# Nanobody substitutions against an ASCH domain-containing protein

The target is an ASCH domain-containing protein from Bacteroidota.

Target sequence: MLFKEIHLQGIKSGKINLAFRKWQKASVKIGSLLHTSVGLVEILNIEVVNESDVTDNDASNAGFADKKQLLKLLKTSSTGKIFKISVSYHSADPRIKLRQQTELLEQQFENLRKKLERLDNYSKQGYWTEKILLTIKHNPNLHAVGIAKLTGFEKEWLKLNIRKLKNMGLTISHNIGYEISPLGEHFLSRSSKD

Starting nanobody, numbered sequentially rather than by an antibody scheme: QLQLVESGGGLVQAGGSLRLSCTASGFGFGVGWFRQGPGKEREFVASIFWVIGITYYADSVKGRFTISRDNAKNTLYLQMNSLKSEDTAVYYCATEGGGYYDSNGPIGYDYWGKGTRVTVSS

Backbone model:
């Protein structure tokens, strides 16, 4: 479940406490804490509603001017059910702190290096982790298509595997493209000395 | 479905210690302990990034609690020392969705244990 940045700012401030999605089935769970750019966002409740049950107050609480604006956005989706999702800002996200880590203990660095080596060894594409990290470092905000051209990797395979690097805190995904994290840059700097 | 099982809760006197355990068939990259006291919301206690081993703690538990893992046993630990009455809560183990290799899954703490109760008596 993805949020626009302005809606995330509203969730953090408490101005927004609802989200609406049109899905065949729910893609989030009650009680989940989602990683977002503003911190952990809690899923408090999920209910299926009819279009007629949506109010202007609901639309306002979801960050829309009125019901008409909200329903217009939902109609750009394909078929499915309307989910009314209650959300709340929960807390700071430890993953944000991980991405900002600029010093590693020797064992922490070795654990990370071994994990990346394992990912490379299991890949039919060969060594890819350092190649992608360097490409992202040298080409900030470059789209997956551009990275695919520079590296020779297939685009969909690339997107999947960049997400693995992101989950380890080595990269940051933006609405447009990718960026090396401070942790990722530290790792690359330290790896080049070996 | 991934299941997390907490254990090691119980009744302890203030100043005492307990060690909580959480077992699972596998953990995501971010793993942590959360707690919910009577009439309170869930709050973060401690986290470990499973591969790298970097840890983070809530200010209220720093110096008293230690998170650790045993990769061979697929087990997460929380050593709780110098326990206080305000540490009374149900303690939950949680892990990020997507498992070891599923980078397409939800990105959040999607998997939660049922919790283990810790009661600190004065």
């Amino acid at each position: 479940m993805l949020f626009k940045e302005i809606h995330l700012q509203g969730i953090k401030s408490g101005k927004i406490n609802l989200a609406f999605r049109k899905w065949q089935k729910a893609s989030v769970k009650i009680g989940s804490l989602l990683h977002t750019s503003v911190g952990l966002v809690e899923i408090l409740n999920i209910e299926v509603v009819n279009e007629s049950d949506v109010t202007d107050n609901d639309a306002s609480n979801a960050g829309f001017a009125d019901k008409k604006q909200l329903l217009k956005l939902l109609k750009t989706s394909s078929t499915g059910k309307i989910f009314k999702i209650s959300v709340s800002y929960h807390s700071a996200d430890p993953r944000i702190k991980l991405r900002q880590q600029t010093e590693l203990l020797e064992q922490q660095f070795e654990n990370l290096r071994k994990k990346l080596e394992r990912l490379d060894n299991y890949s039919k594409q060969g060594y890819w982790t350092e190649k992608i990290l360097l490409t992202i470092k040298h080409n900030p905000n470059l789209h997956a298509v551009g990275i695919a051209k520079l590296t020779g990797f297939e685009k969909e395979w690339l997107k999947l595997n960049i997400r693995k690097l992101k989950n380890m805190g080595l990269t940051i995904s933006h609405n447009i493209g990718y960026e090396i994290s401070p942790l990722g840059e530290h790792f690359l700097s330290r790896s080049s000395k070996d | 479905q991934l299941q997390l099982v907490e254990s090691g809760g119980g009744l302890v006197q203030a100043g005492g210690s307990l060690r909580l355990s959480c077992t699972a068939s596998g953990f995501g990259f971010g793993v942590g302990w959360f707690r919910q006291g009577p009439g309170k919301e869930r709050e973060f206690v401690a986290s470990i990034f499973w591969v790298i081993g970097i840890t983070y703690y809530a200010d209220s538990v720093k110096g008293r609690f230690t998170i650790s893992r045993d990769n061979a046993k697929n087990t997460l630990y929380l050593q709780m020392n110098s326990l206080k009455s305000e540490d009374t809560a149900v303690y939950y183990c949680a892990t990020e969705g997507g498992g070891y290799y599923d980078s397409n899954g939800p990105i959040g703490y999607d998997y939660w244990g049922k919790g283990t109760r810790v009661t600190v008596s004065s």

All structures and binding effects here are computed predictions, not measurements.

## Y109L and Y111H

Binder Tyr109 forms a backbone hydrogen bond with target Leu33 and rests against Leu33, His35 and Leu40. Binder Tyr111 grazes target Lys29. Is this mutant a predicted downgrade?

Result: Yes, a large one, with no reliable bound structure. Leucine may cover these strand residues less well than tyrosine, though either substitution could be responsible.

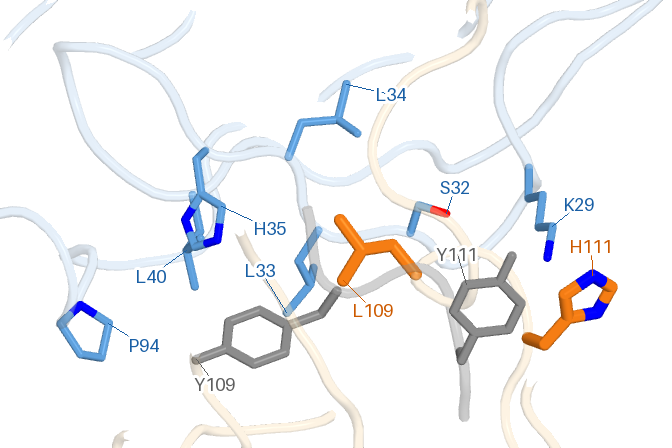
Y109L and Y111H overlaid on the earlier pose near target Lys29, Leu33 and His35, with old side chains gray, new ones orange and target residues blue. Dashes in these pictures mark polar contacts in a single prediction; the text follows the consensus of the predictions, so the two can differ.

## I107E and D110L

Binder Ile107 meets target His35 through packing and a backbone hydrogen bond, while binder Asp110 hydrogen-bonds to target Ser32. How does affinity respond?

Result: Predicted affinity falls sharply, and the binder cannot be placed confidently. Putting charge at a packing site and removing a polar partner may both hurt.

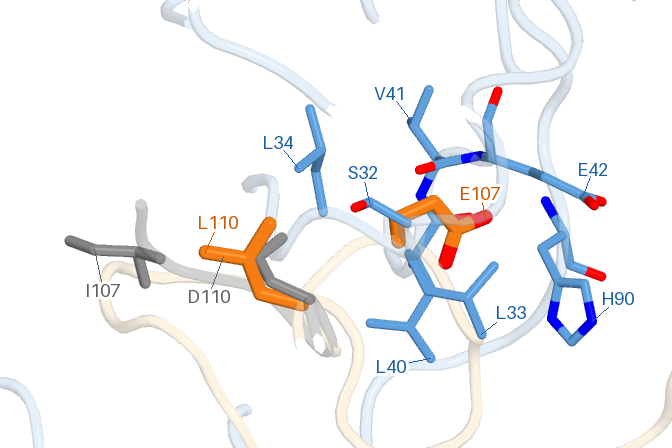
I107E and D110L on the earlier pose, near target Ser32 and Leu34.

## V51D and S103W

Binder Val51 touches target Lys115, and its backbone hydrogen-bonds to Asn111. Binder Ser103 contacts target Arg163, also with a backbone hydrogen bond. What do these substitutions do to affinity?

Result: They raise predicted affinity, making this the best design so far. Asp51 adds a salt bridge to target Lys115, and Trp103 lies against Arg163. Both backbone bonds disappear, as does binder Ile52's contact with target Gln108. Charge pairing plausibly outweighs these losses, but neither substitution is tested alone.

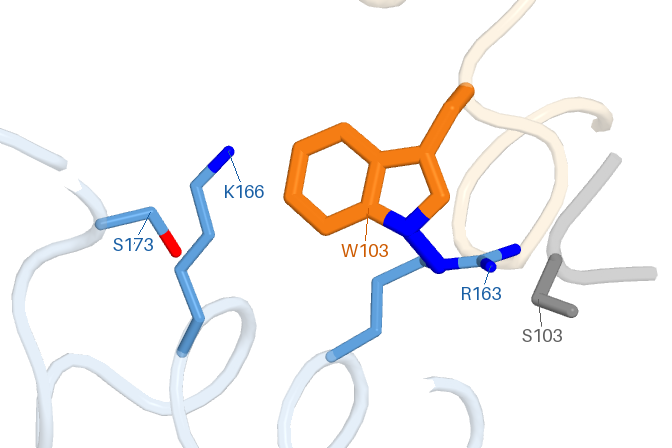
S103W near target Arg163 and Lys166, with the old binder overlaid on the new pose.

## E96T and W103G

Binder Glu96 touches and hydrogen-bonds to target His35 and forms a salt bridge with Arg95. Binder Trp103 leans on target Arg163. Is this a step down from the best design so far?

Result: Yes, a steep predicted drop, without a dependable pose. Threonine is short and neutral, so the salt bridge is probably lost. Glycine may also loosen the loop.

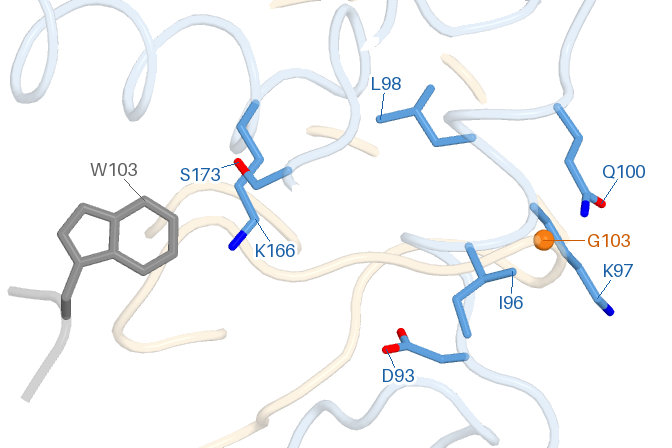
W103G on the earlier pose, with target Lys97, Lys166 and Ser173.

## Y56F and I107R

Binder Tyr56 lies against target Lys97 and Leu98, hydrogen-bonding to their backbones and to Gln101. Binder Ile107 sits against target His35. What is the effect on affinity?

Result: Computed affinity decreases greatly, and no clear pose emerges. Phenylalanine drops a hydroxyl and arginine adds length and charge, but this mutant cannot separate their effects.

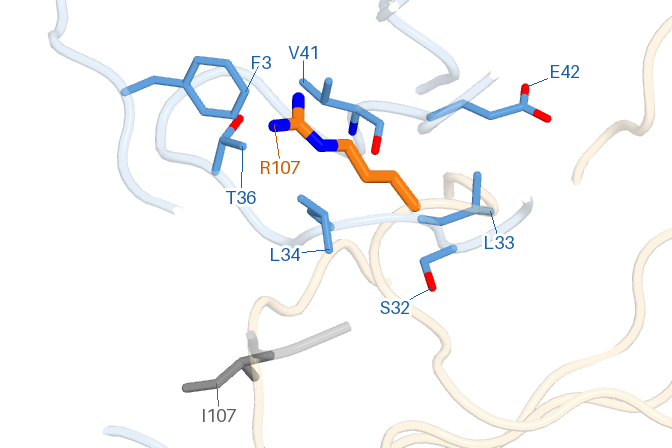
I107R on the earlier pose, near target Phe3, Leu34 and Thr36.

## G53Q and Y109Q

Binder Gly53 brushes target Gln108, and binder Tyr109 covers target Leu33 and Leu40. What do two glutamines do to affinity?

Result: They lower predicted affinity substantially, leaving the pose uncertain. Glutamine may crowd position 53 or make a poor partner for the two leucines.

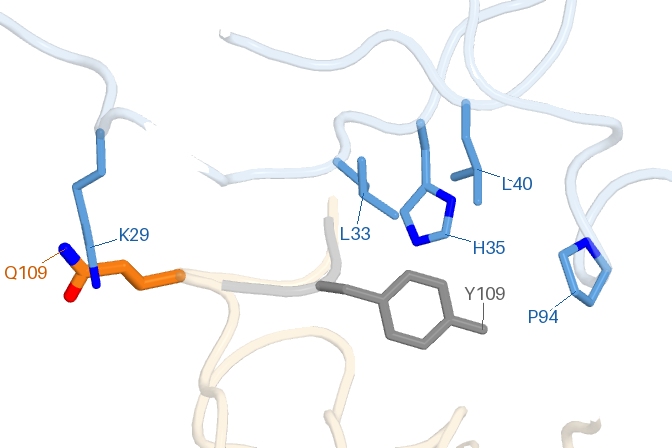
Y109Q on the earlier pose, near target Leu33, His35 and Leu40.

## W103G and I107E

Binder Trp103 and Ile107 rest on target Arg163 and His35, respectively. Should this mutant count as a downgrade?

Result: Yes, a severe predicted downgrade, with no trustworthy pose. Both substitutions appear in earlier losing mutants, and both remove nonpolar surface that may support packing.

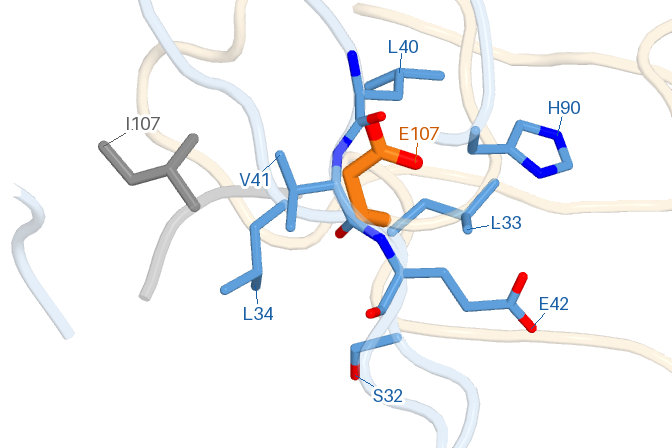
I107E on the earlier pose, near target Leu34, Val41 and Glu42.

## D51A, W103G and Y109I

Binder Asp51 pairs with target Lys115, Trp103 touches target Arg163, and Tyr109 covers target Leu33 and Leu40. How does affinity change?

Result: Modelled affinity drops steeply, and the new contacts are unresolved. Alanine cannot form the salt bridge and two aromatic side chains vanish, so several losses may add up.

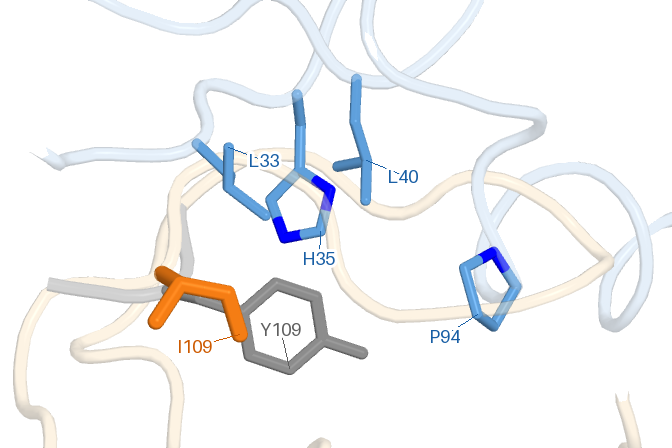
Y109I on the earlier pose, near target Leu33, His35 and Leu40.

## I54Q and D110S

Binder Ile54 nestles among target Leu98, Leu104 and Gln108. Binder Asp110 hydrogen-bonds to target Ser32. What does this pair do to affinity?

Result: It greatly lowers expected affinity and yields no convincing pose. Glutamine may be too polar for the leucines, and serine may not reach Ser32.

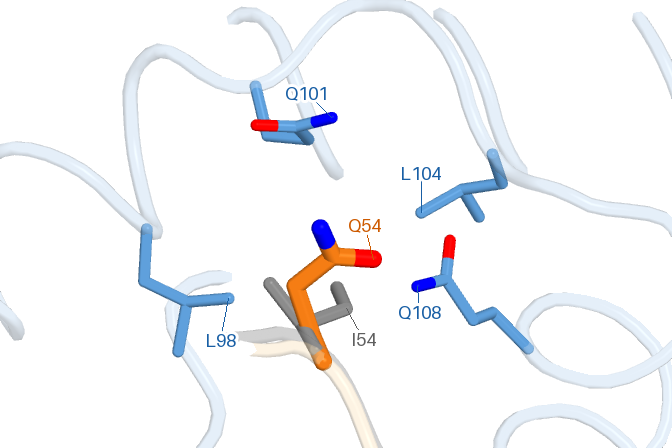
I54Q on the earlier pose, among target Leu98, Leu104 and Gln108.

## I54Y and E96D

Binder Ile54 occupies that same leucine patch, while Glu96 links target His35 and Arg95. Is this mutant a step backward?

Result: Yes, it is predicted to be far worse, with no settled pose. Tyrosine may be too bulky, and aspartate keeps the charge but may lack the reach.

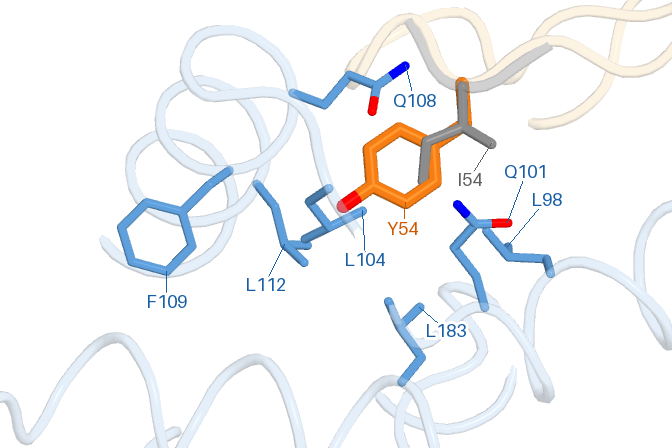
I54Y on the earlier pose, near target Leu98, Leu104 and Phe109.

## G53L, Y56Q and E96I

Binder Gly53 skims target Gln108, Tyr56 lies along target Lys97 and Leu98, and Glu96 engages target His35 and Arg95. How is affinity affected?

Result: Predicted affinity decreases heavily, and the binder's placement is unclear. Crowding at 53, a missing ring at 56 and lost charge at 96 are all plausible causes.

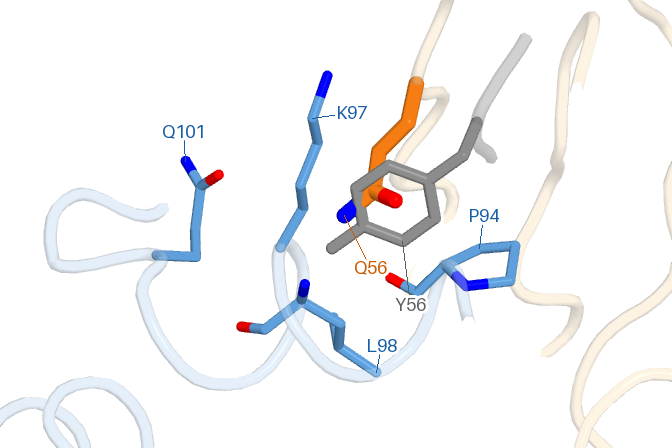
Y56Q near target Lys97, Leu98 and Gln101.

## E96L, Y100Q and G108Q

Binder Glu96 holds target His35 and Arg95, Tyr100's backbone hydrogen-bonds to target Asn167, and Gly108 lightly touches target Leu33 through His35. What do these substitutions do to affinity?

Result: They cut computed affinity sharply, leaving no credible pose. Leucine cannot reproduce glutamate's polar bonds, although the glutamines may share the blame.

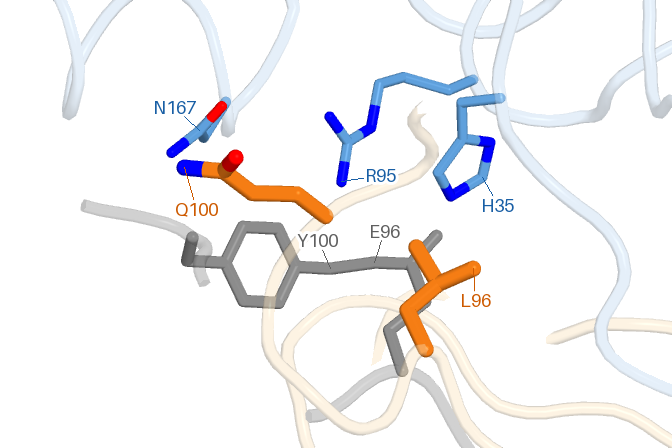
E96L and Y100Q on the earlier pose, with target His35, Arg95 and Asn167.

## Y56F and W103S

Binder Tyr56 contacts target Lys97 and Leu98 and hydrogen-bonds to both and to Gln101. Binder Trp103 rests on target Arg163. Is this a downgrade?

Result: No, it is a predicted upgrade and becomes the best design so far. Phe56 keeps the packing without the hydrogen bonds, Ser103 regains its backbone bond to target Arg163, and binder Ile52 now touches target Asn111.

The hydroxyl at 56 thus seems dispensable, which casts suspicion on I107R in the earlier Y56F mutant. Tryptophan at 103 also seems unnecessary, hinting that V51D drives the earlier gain.

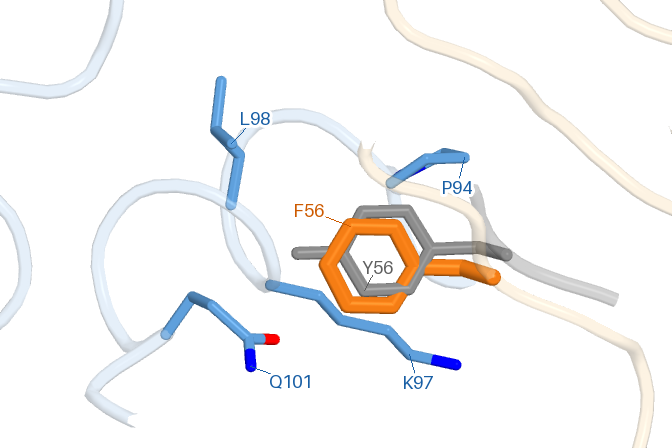
Y56F beside target Lys97, Leu98 and Gln101.

## I54H and F56V

Binder Ile54 touches target Leu98, Leu104 and Gln108, and Phe56 covers target Lys97 and Leu98. What happens to affinity?

Result: Predicted affinity plunges, and no pose is reliable. A more polar residue at 54 and a smaller one at 56 probably weaken packing around target Leu98.

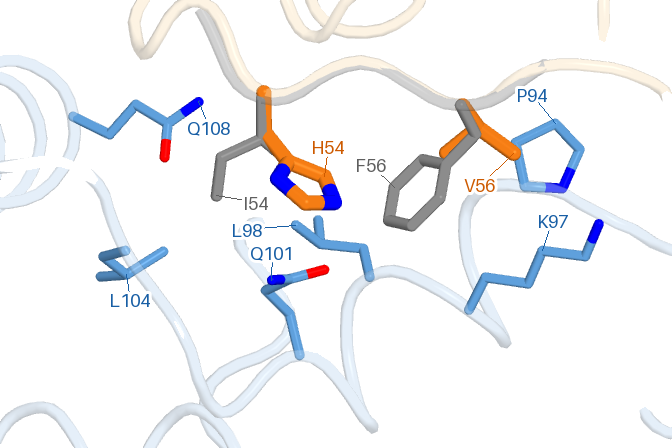
I54H and F56V on the earlier pose, near target Lys97, Leu98 and Leu104.

## D102L and N104E

Binder Asp102 has no lasting target contact, and Asn104 only grazes target Arg163. What does replacing them do to affinity?

Result: It lowers predicted affinity. Leu102 brushes target Arg163, while Glu104 finds no stable partner. Binder Phe56 gains contact with target Gln101, but Gly53 loses a backbone hydrogen bond to target Gln108, so the cost may be indirect.

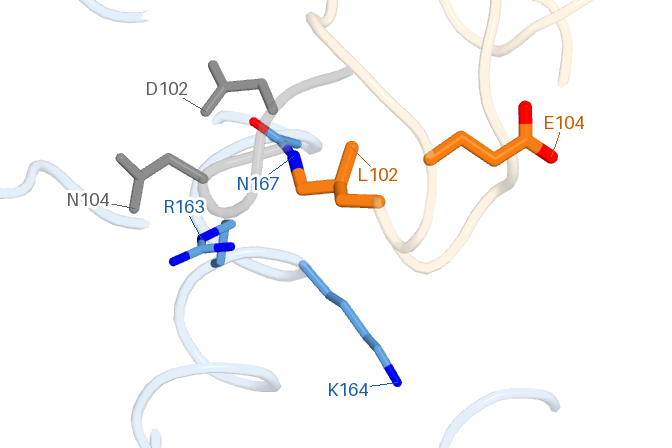
D102L and N104E near target Arg163, Lys164 and Asn167, with the old binder on the new pose.

## I107E and Y109F

Binder Ile107 touches target Leu34 and pairs with His35 backbone to backbone. Binder Tyr109 pairs likewise with target Leu33 and covers Leu33, His35 and Leu40. Is this mutant a step down?

Result: Yes, a large predicted one, with the pose undetermined. Every mutant carrying I107E fares badly, making its charge the likelier cause, though Tyr109's hydroxyl could matter too.

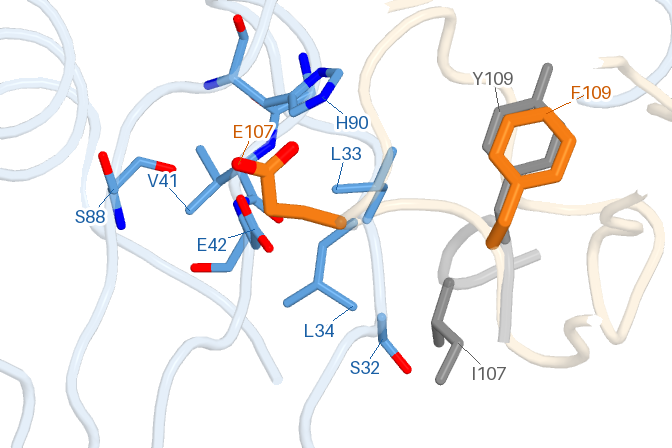
I107E and Y109F on the earlier pose, near target Leu33, Leu34 and Leu40.

## D102N, S103N and G105A

Binder Asp102 lacks a regular target partner, Ser103's backbone hydrogen-bonds to target Arg163, and Gly105 skims that arginine. What is the effect on affinity?

Result: Predicted affinity increases, and all three substitutions are kept. None of the new residues touches the target consistently, so their contacts do not explain the gain.

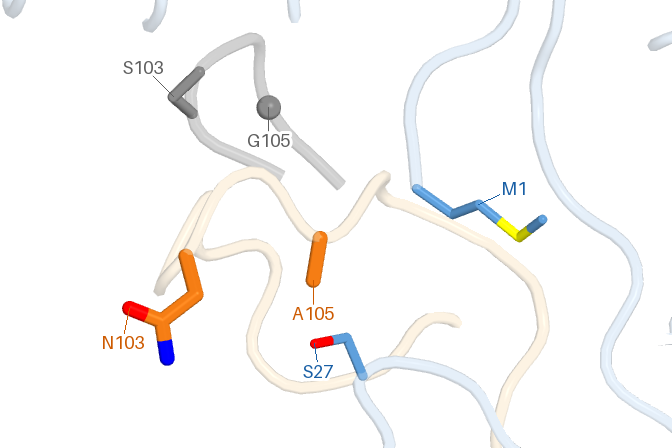
S103N and G105A with target Met1 and Ser27, the old binder overlaid on the new pose.

## The final design and what the predictions favor

The best design overall carries V51D, Y56F, D102N, S103N and G105A. It is predicted to bind far better than the start, with a confidently modelled interface.

Final sequence: QLQLVESGGGLVQAGGSLRLSCTASGFGFGVGWFRQGPGKEREFVASIFWDIGITFYADSVKGRFTISRDNAKNTLYLQMNSLKSEDTAVYYCATEGGGYYNNNAPIGYDYWGKGTRVTVSS

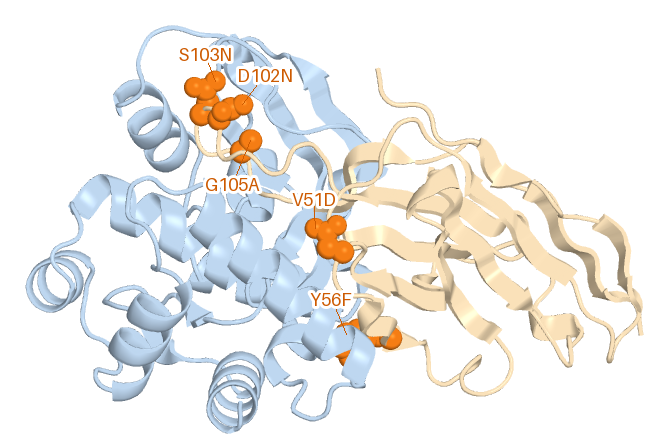
The final complex, with the target pale blue, the binder pale orange and side chains that differ from the start as orange spheres.

Because the substitutions come in groups, preferences at single positions are inferences.

Along the target strand from Ser32 to His35, the predictions favor binder Ile107 and Tyr109 for packing and backbone pairing, with Asp110 as a hydrogen-bond partner. Binder Glu96 supplies a long acidic side chain that reaches both target His35 and Arg95.

Against the target's helices, they favor an acid at binder position 51 facing Lys115, glycine at 53, a branched hydrophobic residue at 54 and an aromatic ring at 56. Binder Phe29, Phe34, Arg42, Phe44, Phe49, Ile52 and Trp112 also carry the interface but are never varied.

Binder positions 102, 103 and 105 accept some change. The predictions argue against charge at 107, replacing Glu96 or Tyr109, polar or bulky residues at 54, losing the ring at 56, and glycine at 103.